# Designing a nanobody against a Bacteroidales DUF3791 protein

The target is a DUF3791 domain-containing protein from Bacteroidales.

Target sequence: MMNKIRYINMCITEFGKKFGMEPHIAFNYLKEYKGIDFLNRYYEAEHQLSLNDAINDLISICKRNGGTVE

Starting nanobody, numbered sequentially along the chain: QVQLVESGGGLVQAGDSLTLSCAASGRTSDIYDMGWFRQHPGKEREFVASIDSDDGSTYYADSVKGRFTISRDDVKNMVYLQMNSLKPEDTAVYYCAANVVSSSSGDYRRQDYWGQGTQVTVSS

Computed backbone of the complex, before any changes:
């Protein structure tokens, strides 16, 4: 059973690895552009996806809210 | 499924105001957020503004802060972009966009939806 906080930290880490960001940089980006809000709001569904699919969702959510990473 | 239709574009002069509208239809209860993007000739689409469908939080690109205001009408499923103090640099095709997230158990999906775009031209 994956804890929500542990899942969100895993997403932050993997997002950072994908884009060459240290975890704190990835967190600040995801927080600023609603990525963290999205994971909190939709944890029950998101944690059932592959990690790659979840990261793609984060890319899209952030871009629609002003993020520039893709 | 969600459909987005923009309206309100046109030709105006620098300093004028214009209001864009985006009508959403279909499974609008699944909309996570809506927003506006714009595409200048020969360039990629850029973020303009967005509004959260739940708590109404708004976000703006730095280039439009203080001049543009995004708002919504939940009864009509409309999102508006009030554009004040328009500049020639605001000339672009403006697109309404939405993140739609199915919350149904079993078949979770997040999808992007886009309108057809509406031209805004600001002459000096």
């Amino acid at each position: 059973m994956m804890n929500k906080i542990r899942y969100i930290n895993m997403c932050i880490t993997e997002f950072g690895k994908k884009f060459g960001m240290e975890p704190h940089i990835a967190f600040n980006y995801l927080k600023e552009y609603k990525g963290i809000d999205f994971l909190n709001r939709y944890y029950e569904a998101e944690h059932q996806l592959s990690l790659n699919d979840a990261i793609n969702d984060l890319i899209s959510i952030c871009k629609r809210n002003g993020g520039t990473v893709e | 499924q969600v459909q987005l239709v923009e309206s309100g574009g046109g030709l105006v002069q620098a300093g004028d105001s214009l209001t864009l509208s985006c009508a959403a239809s279909g499974r609008t209860s699944d909309i996570y957020d809506m927003g506006w993007f714009r595409q200048h000739p020969g360039k990629e689409r850029e973020f303009v503004a967005s509004i959260d469908s739940d708590d109404g939080s708004t976000y703006y690109a730095d280039s439009v802060k203080g001049r543009f205001t995004i708002s919504r009408d939940d009864v009509k499923n409309m999102v508006y972009l009030q554009m004040n103090s328009l500049k020639p640099e605001d000339t672009a095709v403006y697109y309404c966009a939405a993140n739609v997230v199915s919350s149904s158990s079993g078949d979770y999906r997040r999808q992007d939806y886009w309108g057809q775009g509406t031209q805004v031209t600001v002459s000096s």

All structures and outcomes here are computed by a prediction model rather than measured, and real binding may differ.

1. The first mutant is Y32F+D112L. The binder's Y32, in CDR1, lies against target K34, F38, R41, Y42 and I61 and hydrogen-bonds to target D37, while its D112, in CDR3, forms a salt bridge with target R64. The mutant scores below the starting design, which remains the baseline. The model cannot place it on the target with confidence. Phenylalanine lacks the tyrosine hydroxyl and leucine lacks the aspartate charge, so each change removes a polar group, but their effects cannot be separated.

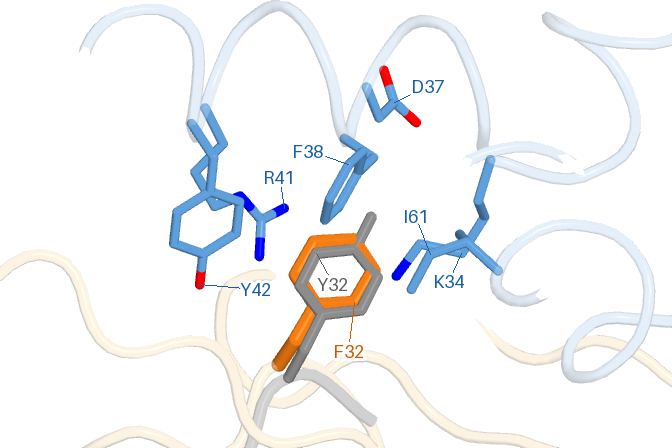
Position 32 in the Y32F change, with the old side chain in gray, the new one in orange, and target K34, D37, F38, R41, Y42 and I61 in blue. Dashes in these pictures mark polar contacts in a single prediction; only those that persist from model to model count as bonds in the text.

2. N99D alters a CDR3 asparagine that rests on target I61 and R64. It scores above the baseline and is carried forward. D99 keeps that packing and adds a salt bridge to R64. Elsewhere, binder Y32 gains a hydrogen bond to the backbone of target K34, and binder R110 comes near the like charge of R64. Aspartate is almost the same shape as asparagine, so the likely benefit is a complementary charge that needs no extra room.

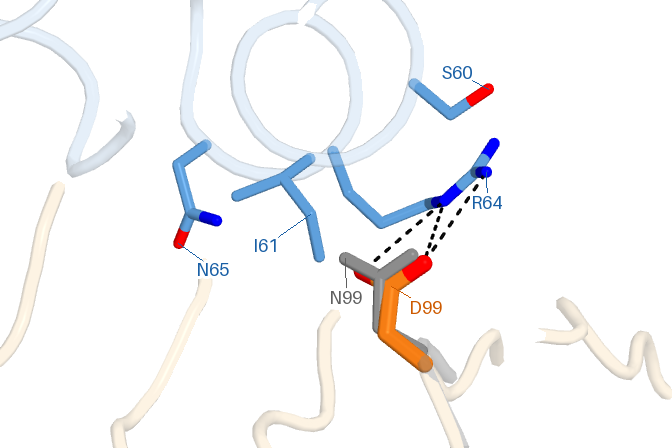
N99D beside target S60, I61, R64 and N65.

3. D52E lengthens a CDR2 side chain that makes salt bridges with target K34 and R41, close to the negative target D37. This mutant scores far below the baseline, and no reliable binding pose emerges. The charge is unchanged, which points to geometry: an extra methylene may carry the carboxylate past its positive partners or too near D37.

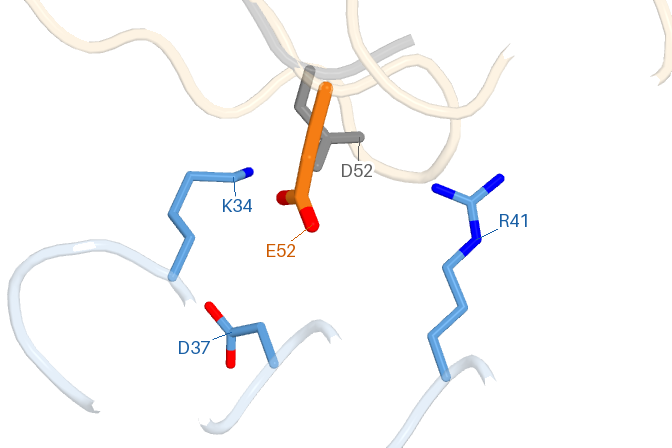
D52E with target K34, D37 and R41.

4. D52E+G106P combines the same change at the aspartate bridging target K34 and R41 with a proline in CDR3, where G106 has no consistent contact with the target. The pair scores far below the baseline, again without a dependable pose. D52E is enough to do this alone, so all we learn about the proline is that it does not rescue the design.

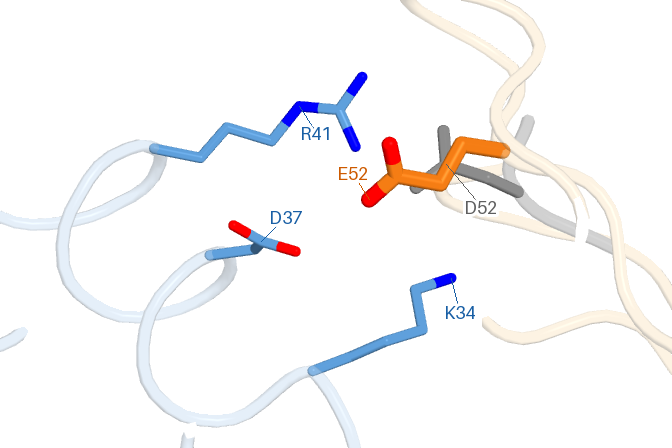
The D52E change of the double mutant, near target K34, D37 and R41.

5. R110P+D112Y replaces charged residues in CDR3. Binder R110 lies on target F38, D57 and I61, with a salt bridge to D57, a hydrogen bond to S60 and the like charge of R64 nearby. Binder D112 pairs with R64. The mutant scores above the baseline and takes its place. P110 touches F38 and D57, and Y112 lies against S60 and R64. The backbones of binder A98 and Y113 now hydrogen-bond to R64, and binder R109 takes over the salt bridge to D57, while Y32 loses its bond to the target K34 backbone. Removing a positive charge near R64 and laying a ring beside it may both help the loop settle, though neither change can be credited alone.

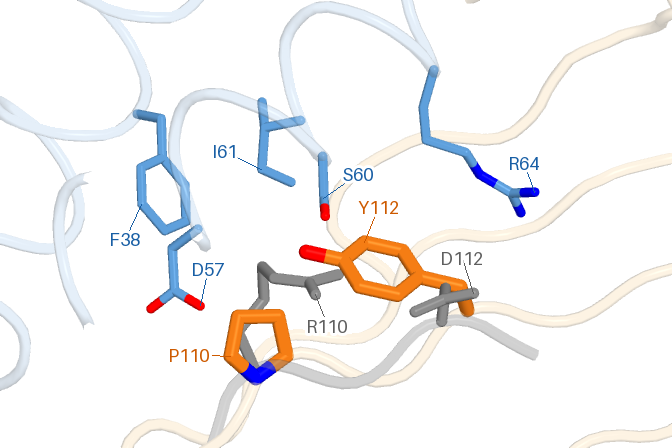
R110P+D112Y among target F38, D57, S60, I61 and R64.

6. D54R reverses the charge of a CDR2 residue that only grazes target R41. The mutant scores about level with the baseline and is not kept. R54 lies against R41, bringing like charges together, while the neighboring binder D55 gains a salt bridge to that same arginine. These effects may cancel, or this edge of the interface may simply matter little.

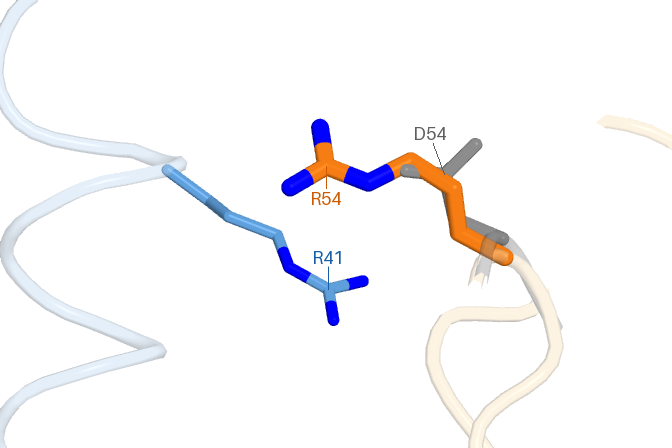
D54R next to target R41.

7. In D99L, leucine replaces the CDR3 aspartate that packs against target R64 and forms a salt bridge with it. The result scores far below the baseline, with no trustworthy placement on the target. Leucine branches like aspartate, but it is bulkier and offers the arginine neither a charge nor a hydrogen bond acceptor. The site appears to need a polar partner for R64.

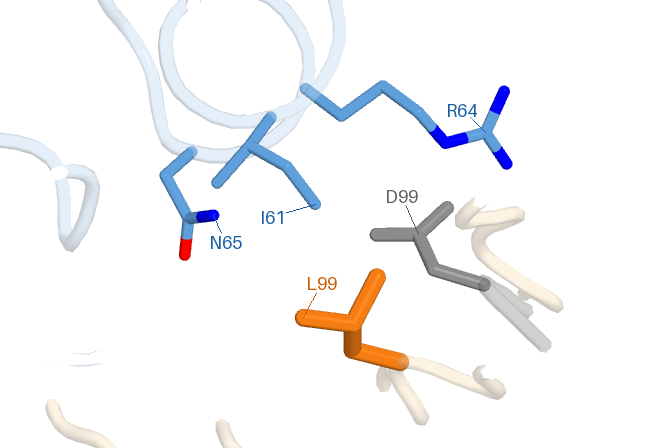
D99L with target I61, R64 and N65.

8. P110I changes the CDR3 proline that sits on target F38 and D57. Scoring above the baseline, it becomes the new one. I110 touches the same target residues, and binder R109 loses its salt bridge to D57, so the contacts do not explain the gain. Isoleucine may fit the hydrophobic surface of F38 better, or it may free the backbone from the constraint of the proline ring.

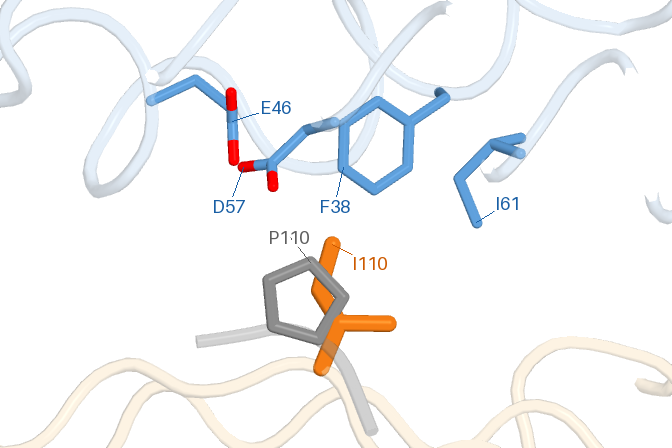
P110I near target F38, E46, D57 and I61.

9. D99Q puts a longer, neutral amide in place of the binder aspartate paired with target R64. It scores far below the baseline. Q99 still touches R64, but the salt bridge is gone, as is the backbone hydrogen bond from binder A98. Farther away, binder Y108 loses its packing on target A45 and its hydrogen bond to E46. Binder R109 pairs with E46, and binder D55 approaches the like charge of target D37. Polarity alone is evidently not enough: taken with asparagine and leucine, this suggests that position 99 suits a short polar side chain, preferably negative.

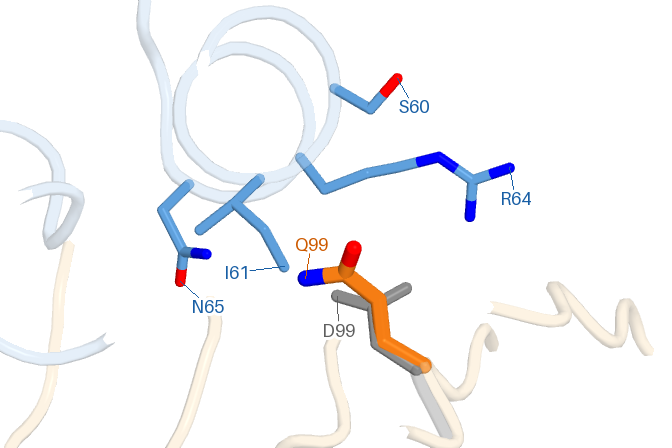
D99Q beside target S60, I61, R64 and N65.

10. D52T changes the CDR2 aspartate that lies against target K34 and makes salt bridges to K34 and R41. The mutant scores far below the baseline, and its position on the target is uncertain. Threonine would relieve any repulsion from target D37, but it cannot form the salt bridges. Glutamate keeps the charge and fares just as poorly, so the site probably requires both the charge and the reach of aspartate.

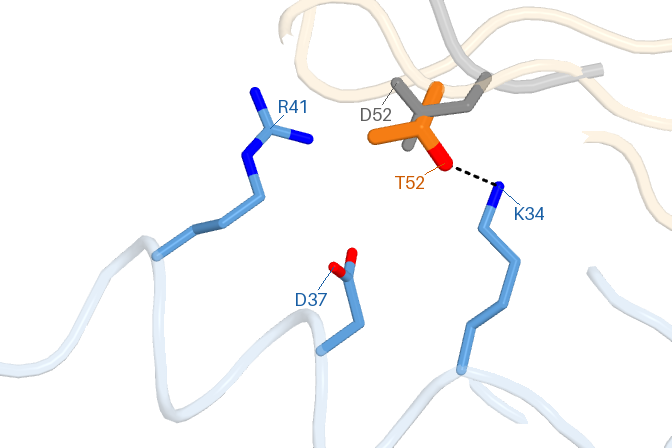
D52T with target K34, D37 and R41.

11. A98Y+Y108W enlarges side chains in CDR3. Binder A98 hydrogen-bonds to target R64 through its backbone, and binder Y108 covers target A45, E46 and L49, with a hydrogen bond to E46. Together the changes score below the baseline. Y98 keeps the backbone bond, but W108 retains only the contact with L49. Binder Y32 regains its bond to the target K34 backbone, and binder D52 no longer packs against K34. The lost contacts make tryptophan a plausible culprit, although the added bulk at 98 could also contribute.

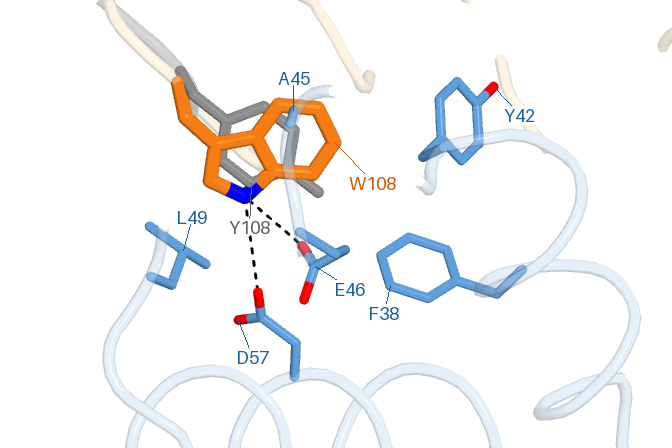
The Y108W change near target F38, Y42, A45, E46, L49 and D57.

12. Y32L removes the CDR1 ring that contacts target K34, F38, R41, Y42 and I61. At this stage the tyrosine hydrogen-bonds to both D37 and the F38 backbone. The mutant scores far below the baseline and yields no convincing pose. Leucine is hydrophobic but shorter, not flat, and without a hydroxyl, so it probably can neither fill this site nor satisfy its polar groups.

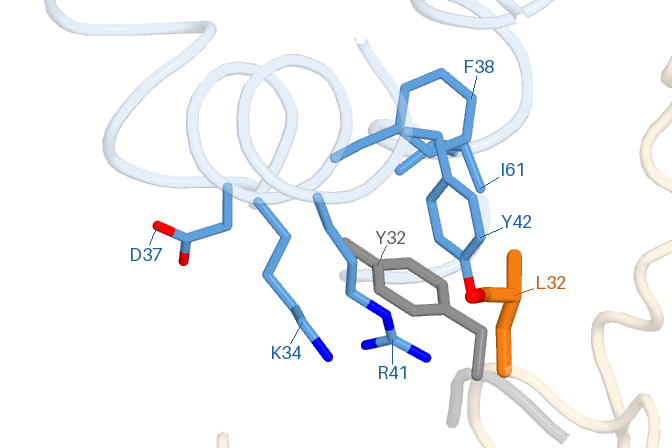
Y32L among target K34, D37, F38, R41, Y42 and I61.

13. R109K exchanges one positive side chain for another at a CDR3 position that currently has no persistent contact with the target. This one scores above the baseline and is carried forward. K109 makes no lasting contact either, and the rest of the interface is unchanged. The contacts offer no explanation, though an indirect effect on the loop is possible.

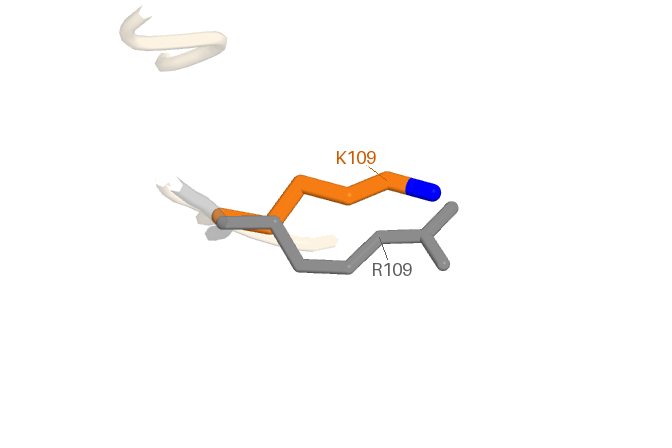
R109K, with no target residue close enough to be drawn.

14. Y32W+D55Y changes CDR1 and CDR2 together. Binder Y32 sits among target K34, F38, R41, Y42 and I61 and bonds to D37 and the F38 backbone, whereas binder D55 only brushes target R41. The combination scores far below the baseline, and the model finds no well-defined complex. Given how much Y32 touches, a larger ring without its hydroxyl is the likelier cause, but D55Y is not tested separately.

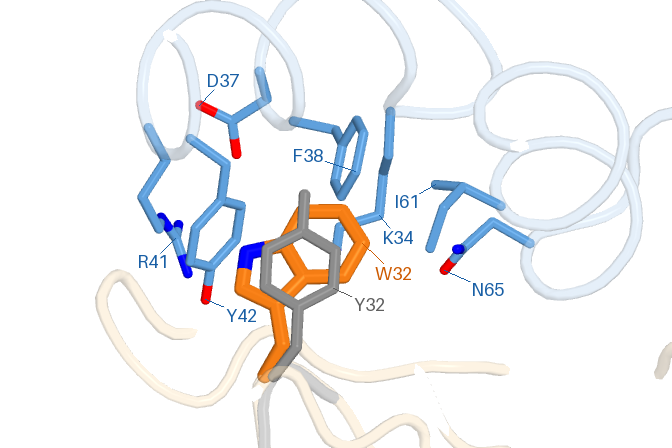
The Y32W change with target K34, D37, F38, R41, Y42, I61 and N65.

15. Y32H places a smaller, polar ring at the same CDR1 site, where tyrosine packs around target F38 and hydrogen-bonds to its backbone and to D37. It scores far below the baseline, with no secure pose. Histidine is aromatic and can form hydrogen bonds, but its nitrogens do not reach as far as the tyrosine hydroxyl. The results at this position are all consistent with a need for both a six-membered ring and the hydroxyl at its tip.

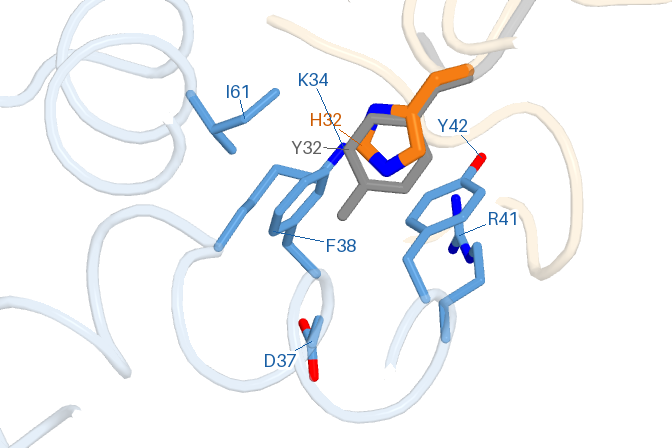
Y32H among target K34, D37, F38, R41, Y42 and I61.

16. Y113M alters a residue at the end of CDR3 whose backbone hydrogen-bonds to target R64. The mutant scores about the same as the baseline, which stays in place. M113 makes the same bond. Because the contact runs through the main chain, the identity of the side chain probably matters little.

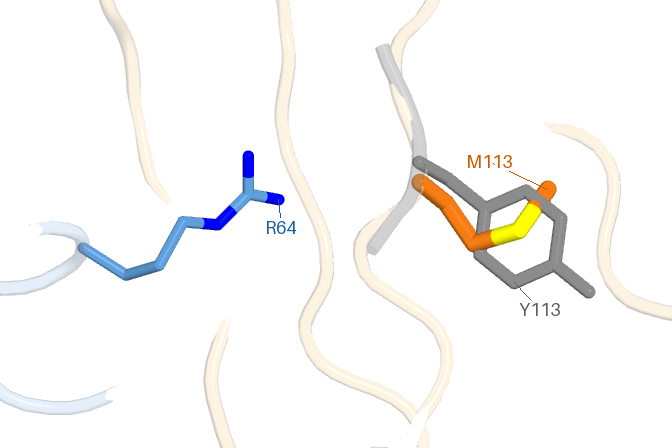
Y113M beside target R64.

17. Y108V shortens the CDR3 side chain that spans target A45, E46 and L49 and hydrogen-bonds to E46. It scores below the baseline. V108 still touches A45 and E46 but loses L49 and the hydrogen bond. Binder V101 gains contact with target F38, and binder I110 with I61, while Y112 leaves target S60 and the Y113 backbone loses its bond to R64. Tyrosine seems to hold the loop in place by covering the whole patch and bonding to E46, which neither valine nor tryptophan does.

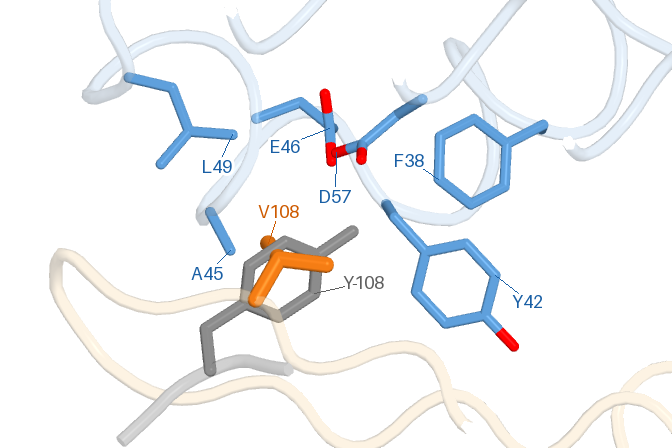
Y108V near target F38, Y42, A45, E46, L49 and D57.

18. A97W+I110M changes an alanine at the base of CDR3, in marginal contact with target R64, and the isoleucine resting on target F38 and D57. The pair scores far below the baseline. W97 packs against R64, M110 adds I61 to its contacts, and binder D99 also touches I61. However, the backbones of binder A98 and Y113 lose their hydrogen bonds to R64, and Y112 loses target S60. The tryptophan may push R64 away from its partners, although the methionine cannot be excluded as a cause. More packing does not necessarily make up for lost hydrogen bonds.

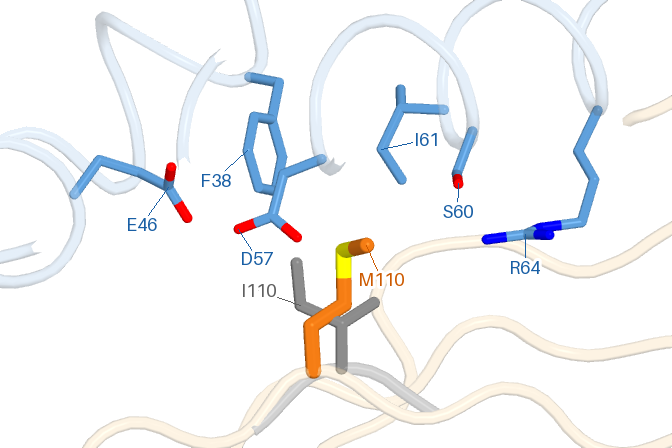
The I110M change with target F38, E46, D57, S60, I61 and R64.

19. S50F replaces a small CDR2 residue that hydrogen-bonds to target N65. The mutant scores far below the baseline, and no credible binding arrangement is found. Phenylalanine cannot make that bond, and its ring probably crowds a spot where binder D33 and F47 also meet N65.

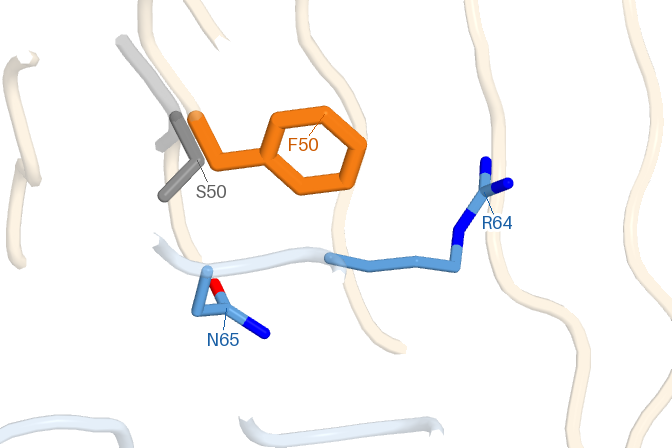
S50F beside target R64 and N65.

The best design is the baseline established by mutant 13. It carries N99D+R109K+R110I+D112Y relative to the start, all in CDR3. It scores far above the starting design, and its interface is predicted with confidence.

Final sequence: QVQLVESGGGLVQAGDSLTLSCAASGRTSDIYDMGWFRQHPGKEREFVASIDSDDGSTYYADSVKGRFTISRDDVKNMVYLQMNSLKPEDTAVYYCAADVVSSSSGDYKIQYYWGQGTQVTVSS

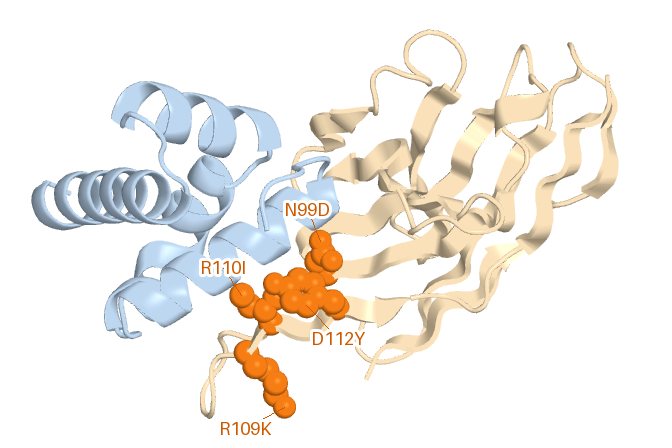
The final complex, with the target in pale blue, the binder in pale orange and the side chains that differ from the start as orange spheres.

For this target, the predictions favor a binder that fits closely at two places. The first is the surface around target K34, D37, F38 and R41. Here they favor tyrosine at binder position 32, for its ring and hydroxyl, and aspartate at 52, for a negative charge at the right distance from K34 and R41. The second is target R64 and N65. R64 is best met by a short acidic side chain at binder 99 and by backbone hydrogen bonds from 98 and 113, with binder F37, F47, Y112 and W114 packed around it. N65 appears to need a small hydrogen-bonding residue such as serine at 50.

Along the rest of CDR3, the predictions favor tyrosine at 108 over target A45, E46 and L49, and isoleucine at 110 against target F38. They prefer lysine to arginine at 109 for no visible reason, and they tolerate the changes tried at 54 and 113. They argue against replacing binder Y32 or D52, even conservatively, against a longer or hydrophobic residue at 99, and against a large ring at 50. Less certainly, they also discourage extra bulk at 97 and 98, beside target R64.